# Swapping side chains in a nanobody against a bacterial DUF2141 domain-containing protein

Target, the DUF2141 domain-containing protein: MKLLKLLTLSLLCTVLTVQAETLTVIVTGLENNHGEVQCSLYNKEGTIPDKELNKYYKMQRVSINGTQVKVIFKNLPKGRYAVNVFHDENNNSIIDKGLLMPEEGVGLSNFETINFFHLPNFKKASFLLAEDKEIQMKIIYF

Starting nanobody, with both chains numbered sequentially: DVQLVESGGGLVQPGGSLRLSCAASESLLEDNLVAWYRQGPGEQRELVAVITVGGKQQYADSVKGRFTISRDNAKNMVYLLMSNLRPEDTAVYYCNRGFLDPWGQGTQVTVSS

Folding the sequences together gives this model.
């Protein structure tokens, strides 16, 4: 009976500590429907900017069927997140150039554009996910 | 290898103007973001102005309204027009394709009365 109570309490604590939130990202501002959109989700300081597109927590690539793209991330713990969107028009993106890719469309949560004199970081780009949330992300072409 | 060459610096009085030029040995400036940096005496190198492939321009707050970056793709040139110069603008000026190139020799700008 004591061992069974310990097992049930442990299971209950595990269930109580897992929150399953949904983040929906609406991507706008696409100038064409060639290629794909990569939507990258970040949850840690020091991961933005992500020049090599390899520091994300989760990532989805989606085809473009119209003027907007909808990306859904399910089963997310509550916490702070940032989103980076990237329009890979030619599926040949080379990002080791640093500041910007000249012909690619990009977007970052909480930013209307990229200011080269005040580069973004995770703290500035992040938002709190405490319940199911929908955000809009506008892609900017430079 | 690509070499970027800065030119057009000199000695000017406060309130004067200069146009700096950034030239490349190959037609590479039109396909790249180009930036001007400067390094004053005893200072770290700082970003001054940026021009993107699409022609969008950004400036440091200290030079807004006084400096203009431009691109001439036919000549494979990027320019920095500096107006209303101040002693604080005294520096060696460098151009670079963001951070892709080794730093050139730069061009000295000296603003003194």
């Amino acid at each position: 009976m004591k061992l069974l109570k310990l097992l049930t309490l442990s299971l209950l604590c595990t269930v109580l500590t897992v929150q399953a939130e949904t983040l929906t990202v609406i991507v706008t501002g696409l100038e064409n429907n060639h290629g794909e959109v990569q939507c990258s989700l970040y949850n840690k300081e020091g991961t933005i900017p992500d020049k090599e597109l390899n520091k994300y927590y989760k990532m989805q690539r989606v085809s473009i069927n119209g003027t907007q793209v909808k990306v859904i991330f399910k089963n997310l713990p509550k916490g702070r997140y940032a989103v980076n969107v990237f329009h890979d028009e030619n599926n040949n993106s080379i990002i080791d150039k640093g500041l910007l890719m000249p012909e690619e469309g990009v977007g970052l949560s909480n930013f209307e554009t990229i200011n080269f004199f005040h580069l973004p970081n995770f703290k500035k780009a992040s938002f709190l996910l405490a319940e199911d949330k929908e955000i809009q992300m506008k892609i900017i072409y430079f | 290898d690509v070499q970027l060459v800065e030119s057009g610096g000199g000695l000017v009085q406060p309130g004067g103007s200069l146009r700096l030029s950034c030239a490349a040995s190959e037609s590479l400036l039109e396909d790249n973001l180009v930036a001007w940096y400067r390094q004053g005496p005893g200072e770290q190198r700082e970003l001054v102005a940026v021009i993107t492939v699409g022609g969008k321009q950004q400036y440091a707050d200290s030079v807004k309204g006084r400096f203009t970056i431009s691109r001439d793709n036919a000549k494979n040139m990027v320019y920095l027009l500096m107006s209303n110069l101040r002693p604080e603008d005294t520096a060696v000026y460098y151009c670079n394709r963001g951070f892709l190139d080794p730093w050139g020799q730069g061009t000295q700008v000296t603003v003194s009365s």

Every structure and binding outcome described here was predicted by computer, not measured.

## 1. Binder positions 31 and 99

The variant with aspartate 31 to isoleucine and phenylalanine 99 to tyrosine was predicted to bind about as well as the starting design. In CDR1, neither Asp31 nor Ile31 made steady contact with the target. In CDR3, Phe99 had rested against target Gly98 and Leu99, whereas Tyr99 only grazed them and target Lys51. Binder Asn32 gained a hydrogen bond to the backbone of target Pro102, perhaps offsetting the looser fit. The starting design remained the incumbent.

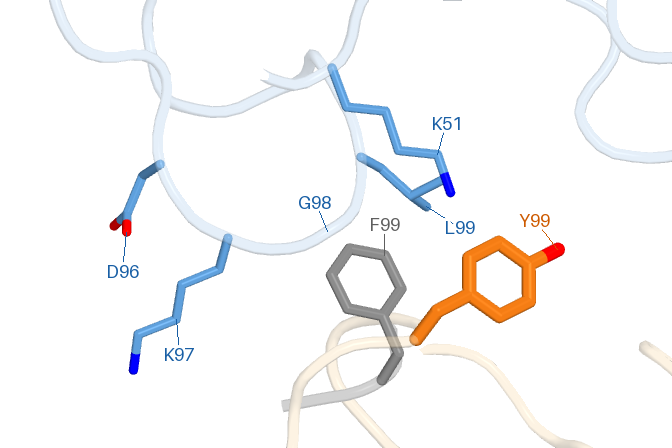
Phenylalanine 99 (gray) to tyrosine (orange), with target residues including Lys51, Gly98 and Leu99 in blue. Here and below, any dashes link polar atoms that lie close in one sampled model; the text goes by what most predictions agree on, which may be fewer bonds.

## 2. Binder position 98

For this binder, glycine 98 to leucine was predicted to help binding. Gly98, in CDR3, had only brushed target Leu99. Leu98 reached target Phe116, already contacted by binder Leu33, Leu47, Val50 and Gln58, and probably helped bury that aromatic ring. Binder Asn32 also gained a hydrogen bond to target Lys97, and binder Phe99 settled against target Leu100. This variant became the incumbent.

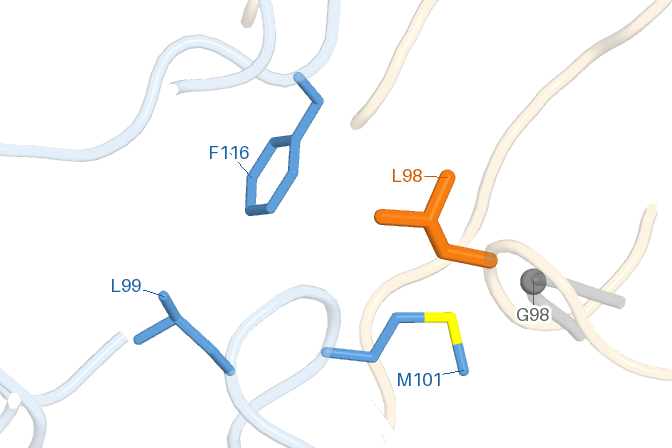
Glycine 98 to leucine, with target Leu99, Met101 and Phe116.

## 3. Binder positions 34 and 54

Relative to the incumbent, valine 34 to leucine with glycine 54 to arginine strengthened the modelled association. Position 34, in CDR1, had no steady target contact before or after. In CDR2, Gly54 had offered only a backbone-to-backbone hydrogen bond with Phe142, the target's last residue. Arg54 kept it, formed a salt bridge with target Glu31 and lay against target Tyr141 and Phe142. Arginine's long stem and charged tip suit aromatic rings beside an acid, making it the likelier contributor, though it was not tested alone. Both swaps were carried forward.

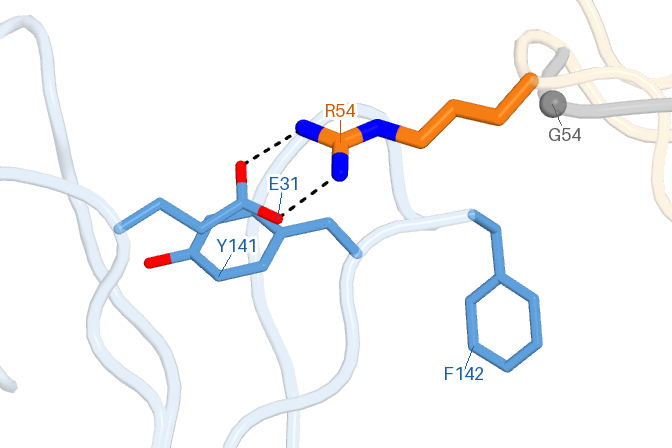
Glycine 54 to arginine, with target Glu31, Tyr141 and Phe142.

## 4. Binder positions 33 and 50

The short version for leucine 33 to isoleucine with valine 50 to proline: likely no change in predicted binding. Ile33, in CDR1, met target Phe116 as leucine had, and Pro50, in CDR2, took over valine's contacts with target Phe116 and Phe117. Both swaps preserved compact, nonpolar surfaces, which may be why they were tolerated. Binder Lys56 gained a hydrogen bond to the backbone of target Tyr141, without evident benefit. The incumbent stayed.

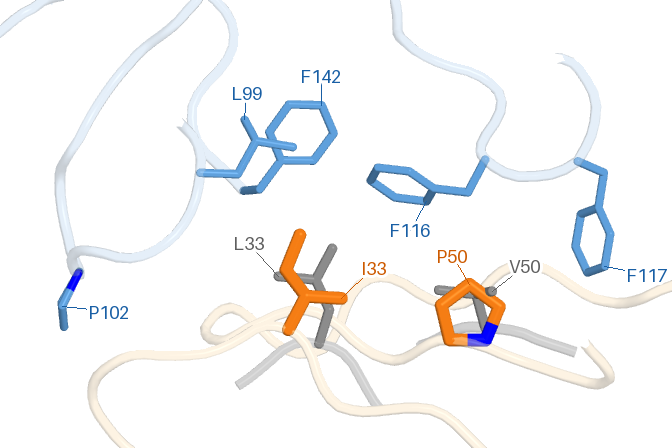
Leucine 33 to isoleucine and valine 50 to proline, with target Pro102, Phe116, Phe117 and Phe142.

## 5. Binder positions 33 and 99

The variant with leucine 33 to tyrosine and phenylalanine 99 to leucine was expected to bind less avidly than the incumbent. Tyr33 reached beyond target Phe116 to Met101, Pro102 and Phe142, and hydrogen-bonded to the Pro102 backbone. Binder position 99 traded its contact with target Met101 for one with target Leu100. Binder Lys56 bonded to the target's Tyr141 backbone, but binder Val53 lost its backbone hydrogen bond with target Phe142. The larger ring may have nudged CDR2, although either swap could have been responsible. Neither was kept.

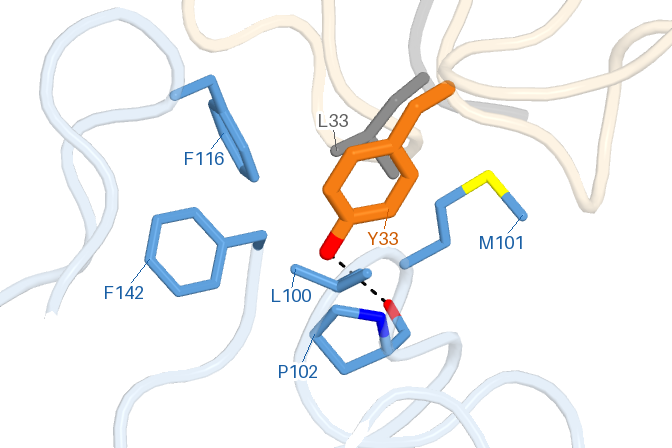
Leucine 33 to tyrosine, with target Met101, Pro102, Phe116 and Phe142.

## 6. Binder positions 52 and 98

Threonine 52 to tyrosine with leucine 98 to valine was predicted to hinder binding. Thr52, in CDR2, had sat against target Phe142 and hydrogen-bonded to its backbone. Tyr52 lost that bond and spread onto target Phe116, while binder Gln58 lost its packing against that ring. Binder Val98 still met Phe116, with a shorter side chain. Crowding by the tyrosine was plausible, but could not be separated from the valine's effect. The incumbent stood.

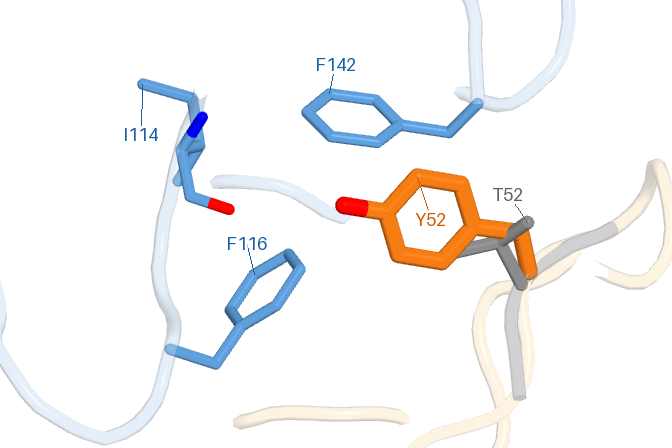
Threonine 52 to tyrosine, with target Ile114, Phe116 and Phe142.

## 7. Binder position 50

Valine 50 to lysine greatly weakened the predicted association relative to the incumbent. Val50 had nestled against target Phe116 and Phe117. With lysine, no reliable binding arrangement emerged, so its contacts could not be read. A long, charged side chain probably fitted poorly in a nonpolar spot that had accepted valine and proline. The swap was dropped.

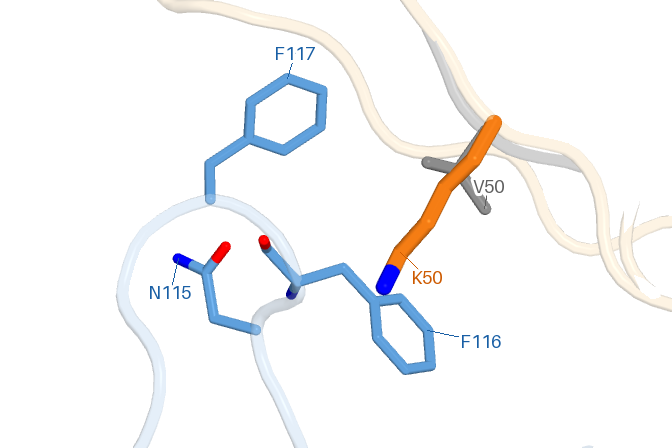
Valine 50 to lysine, with the variant laid onto the earlier design's pose beside target Asn115, Phe116 and Phe117.

## 8. Binder positions 52 and 100

For threonine 52 to valine with leucine 100 to phenylalanine, the forecast was likely no change in binding. Val52, similar in shape to threonine, stayed against target Phe142 but lost the hydrogen bond, and binder Val53 gained contact with the same residue. In CDR3, Leu100 had touched target Met101, whereas Phe100 leaned on target Lys97. The result suggested that the hydroxyl at position 52 was dispensable. The incumbent was retained.

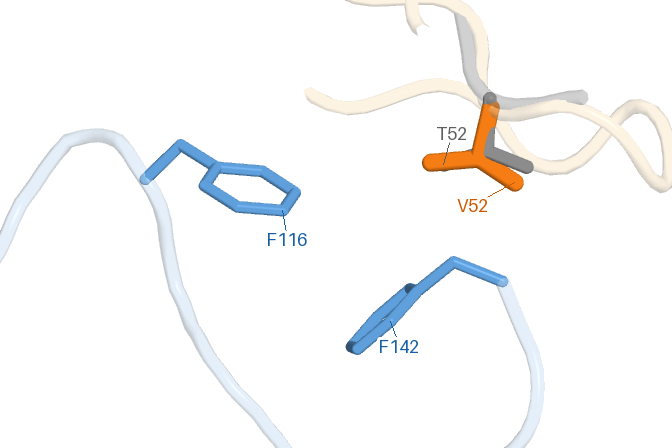
Threonine 52 to valine, with target Phe116 and Phe142.

## 9. Binder positions 52 and 99

The variant with threonine 52 to tryptophan and phenylalanine 99 to methionine was predicted to bind far less avidly than the incumbent. Trp52 covered target Pro102, Phe116 and Phe142 but gave up threonine's hydrogen bond. Binder Met99 held no steady contact, where phenylalanine had met target Met101.

The rest of CDR2 rearranged. Val53 lost its backbone bond to target Phe142, Gln58 shifted its packing from target Phe116 to Asn115, and Lys56 bonded to target Thr113 and touched Phe142. The bulky ring may have displaced its neighbours, and the lost CDR3 contact may have added to the cost. Both swaps were discarded.

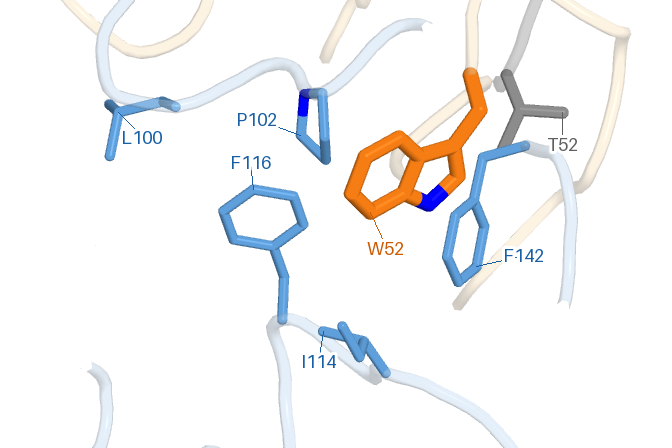
Threonine 52 to tryptophan, with target Pro102, Ile114, Phe116 and Phe142.

## 10. Binder positions 98 and 100

For this binder, leucine 98 to isoleucine with leucine 100 to serine was computed to be binding-neutral. Ile98 preserved the contact with target Phe116. Ser100 gave up leucine's contact with target Met101 and only skimmed target Gly98. Since both phenylalanine and serine had been tolerated, binder position 100 seemed to contribute little. The incumbent was unchanged.

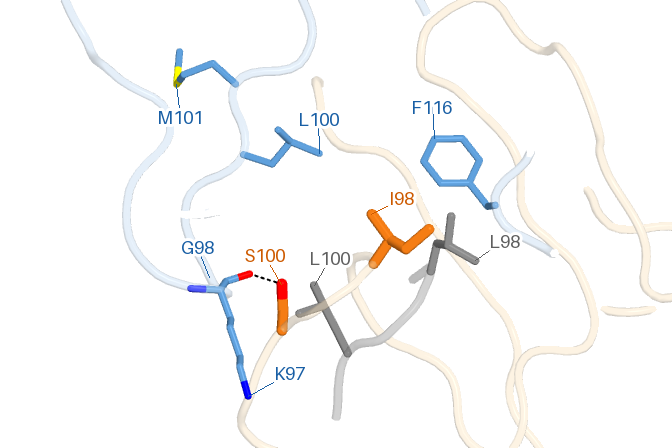
Leucine 98 to isoleucine and leucine 100 to serine, with target Gly98, Met101 and Phe116.

## 11. Binder position 33

Compared with the incumbent, leucine 33 to tryptophan weakened the modelled association. Trp33 added target Met101, Pro102 and Phe142 to leucine's contact with Phe116. Binder Lys56 gained contact with target Phe142, and binder Asp61 hydrogen-bonded to target His118, but binder Gln58 slid from target Phe116 to Asn115. This lone swap showed that a wider reach could accompany a poorer prediction. Together with the tyrosine variant, it suggested that large rings at position 33 disturbed the surrounding fit. It was not kept.

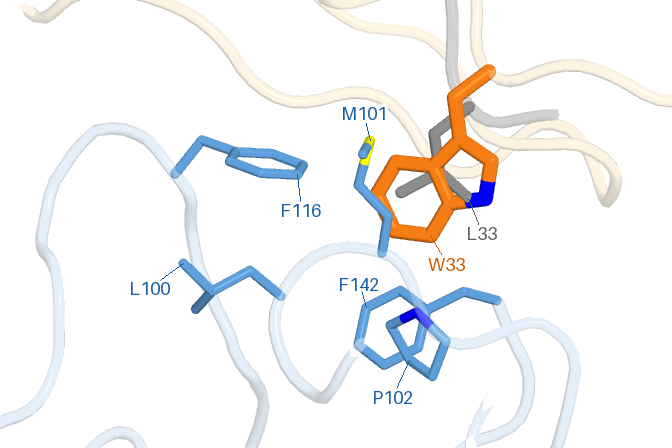
Leucine 33 to tryptophan, with target Met101, Pro102, Phe116 and Phe142.

## 12. Binder positions 31 and 59

In short, aspartate 31 to tyrosine with tyrosine 59 to aspartate likely left predicted binding unchanged. Asp31 had faint contacts with target Lys97 and Glu103, and Tyr31 had no steady ones. Position 59, in CDR2, only grazed target Phe117 with either side chain. Binder Lys56 gained a bond to the target's Tyr141 backbone as binder Val53 lost its bond to target Phe142. Both swapped positions lay at the fringe, which probably explained their tolerance. The incumbent held.

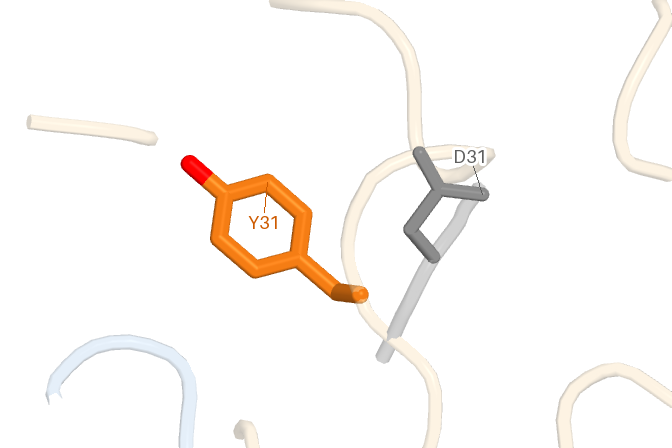
Aspartate 31 to tyrosine, with the old binder laid onto the new pose and no target residue close enough to be drawn.

## 13. Binder positions 52 and 54

The variant with threonine 52 to phenylalanine and arginine 54 to isoleucine was expected to bind much less avidly than the incumbent. Binder Phe52 touched target Phe116 and Phe142 without threonine's hydrogen bond, and binder Gln58 again lost its packing on Phe116. Ile54 kept the backbone bond and contact with target Phe142, but lost the salt bridge to target Glu31 and the contact with Tyr141. Crowding and the missing charge may both have mattered. Neither swap went forward.

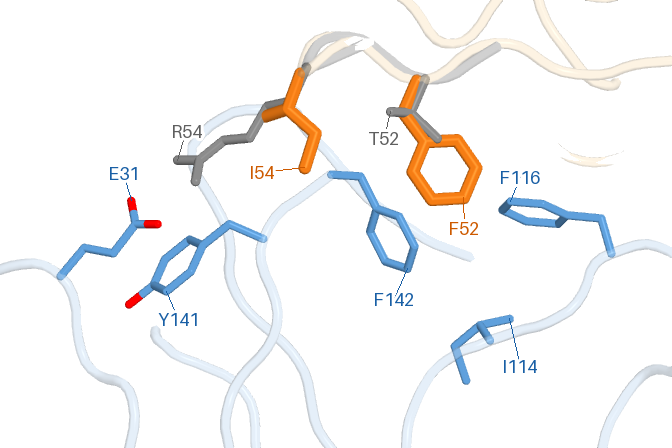
Arginine 54 to isoleucine and threonine 52 to phenylalanine, with target Glu31, Phe116, Tyr141 and Phe142.

## 14. Binder positions 54 and 98

Arginine 54 to glycine with leucine 98 to isoleucine was predicted to hinder binding. Gly54 lost arginine's salt bridge, aromatic packing and backbone bond, leaving only a light touch on target Phe142. Ile98 kept target Phe116 and added Met101. Because that isoleucine had been tolerated in variant 10, losing the arginine was the likelier cause. The incumbent remained.

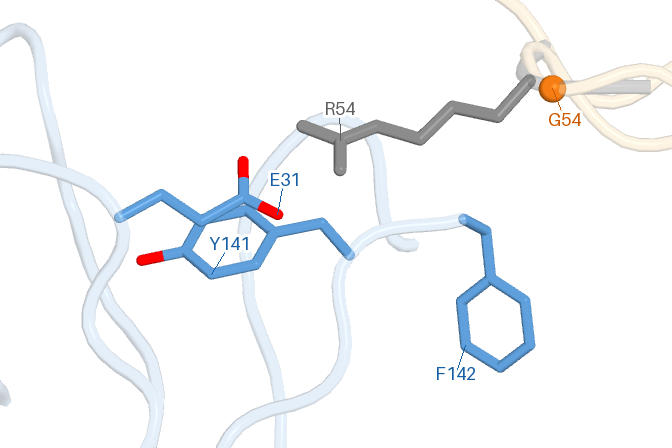
Arginine 54 to glycine, with target Glu31, Tyr141 and Phe142.

## 15. Binder positions 31 and 52

Relative to the incumbent, aspartate 31 to isoleucine with threonine 52 to serine strengthened the predicted association. Position 31 exchanged faint contacts with target Lys97 and Glu103 for a faint one with Pro102. Ser52 stayed against target Phe142 without threonine's hydrogen bond. Binder Val53 and Arg54 lost their backbone bonds to Phe142, while binder Lys56 came to lie against it and bonded to the target's Tyr141 backbone.

The smaller serine may have let CDR2 settle differently, but the contacts did not clearly explain the gain, since both Lys56 interactions had appeared in unimproved variants. Neither swap was isolated, and both entered the new incumbent.

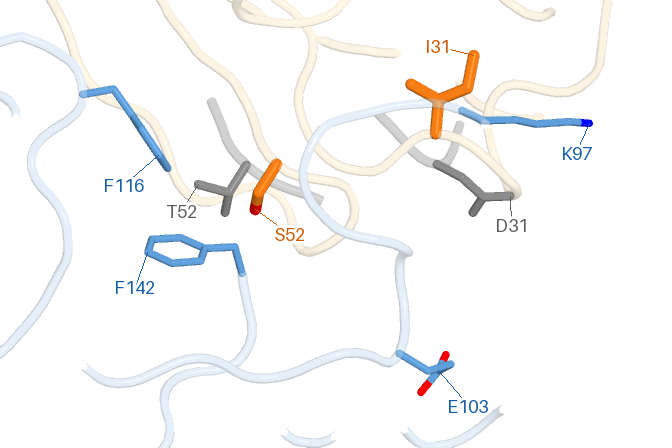
Threonine 52 to serine and aspartate 31 to isoleucine, with target Lys97, Glu103, Phe116 and Phe142.

## 16. Binder position 30

The short version for glutamate 30 to tyrosine: likely no change in predicted binding. Glu30, in CDR1, had brushed target Met101 and Pro102. Tyr30 added target Lys97, just as lightly, and binder Arg97 gained a hydrogen bond to the backbone of target Asp96. The ring apparently found little surface to bury, and the incumbent stayed.

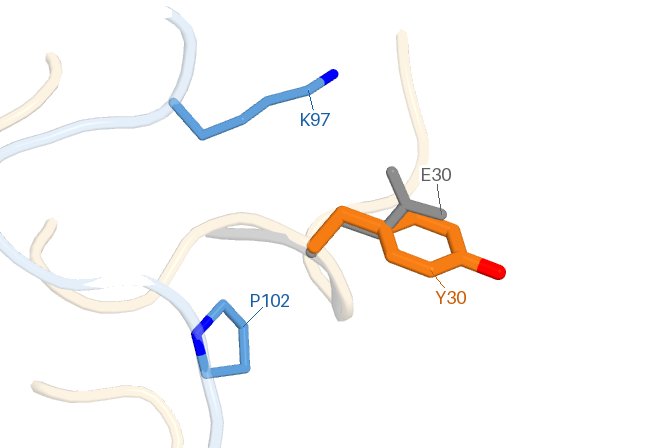
Glutamate 30 to tyrosine, with target Lys97 and Pro102.

## What the predictions favor against this target

Variant 15 was the best overall, with a confidently modelled interface and far better predicted binding than the start. It carried aspartate 31 to isoleucine, valine 34 to leucine, threonine 52 to serine, glycine 54 to arginine and glycine 98 to leucine.

Final nanobody: DVQLVESGGGLVQPGGSLRLSCAASESLLEINLLAWYRQGPGEQRELVAVISVRGKQQYADSVKGRFTISRDNAKNMVYLLMSNLRPEDTAVYYCNRLFLDPWGQGTQVTVSS

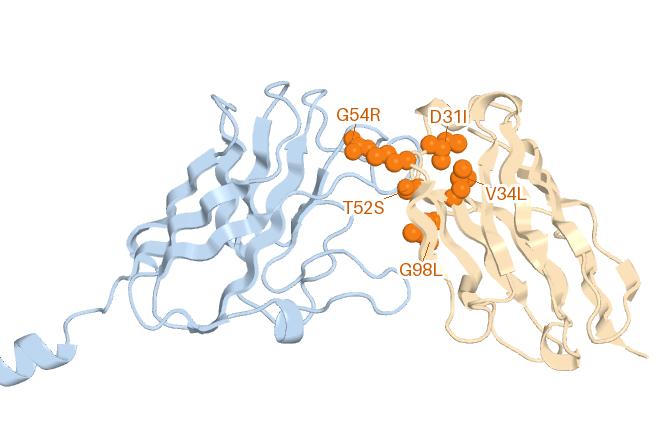
The final complex, with the target in pale blue, the binder in pale orange and side chains that differ from the start as orange spheres.

The predictions favored a close, largely nonpolar fit around the target's Phe116 and Phe117 loop. Binder Leu33 and Leu98 met Phe116, Leu47 and Val50 met both rings, Ala60 met Phe117, and Phe99 ended up against target Phe116 and Leu119. Binder Gln58 lay against both rings and hydrogen-bonded to the backbone of target Ile114 and Phe116. Leucine or isoleucine suited positions 33 and 98, and valine or proline suited position 50.

At the target's C-terminus, the predictions favored a small residue at binder position 52 and arginine at 54, which paired with target Glu31 and lay against Tyr141 and Phe142. Binder Lys56 also engaged those two aromatic residues, while Asn32 and Val53 rested on target Pro102. Binder positions 30, 31, 59 and 100 appeared permissive.

The predictions argued against lysine at binder position 50, large rings at 33, and giving up Arg54. Every variant with an aromatic residue at 52 also fared worse, though each carried a second swap. Rings at 33 and 52 touched more of the target but coincided with lost contacts nearby, and every variant that lost the packing of binder Gln58 on target Phe116 was predicted to bind more weakly.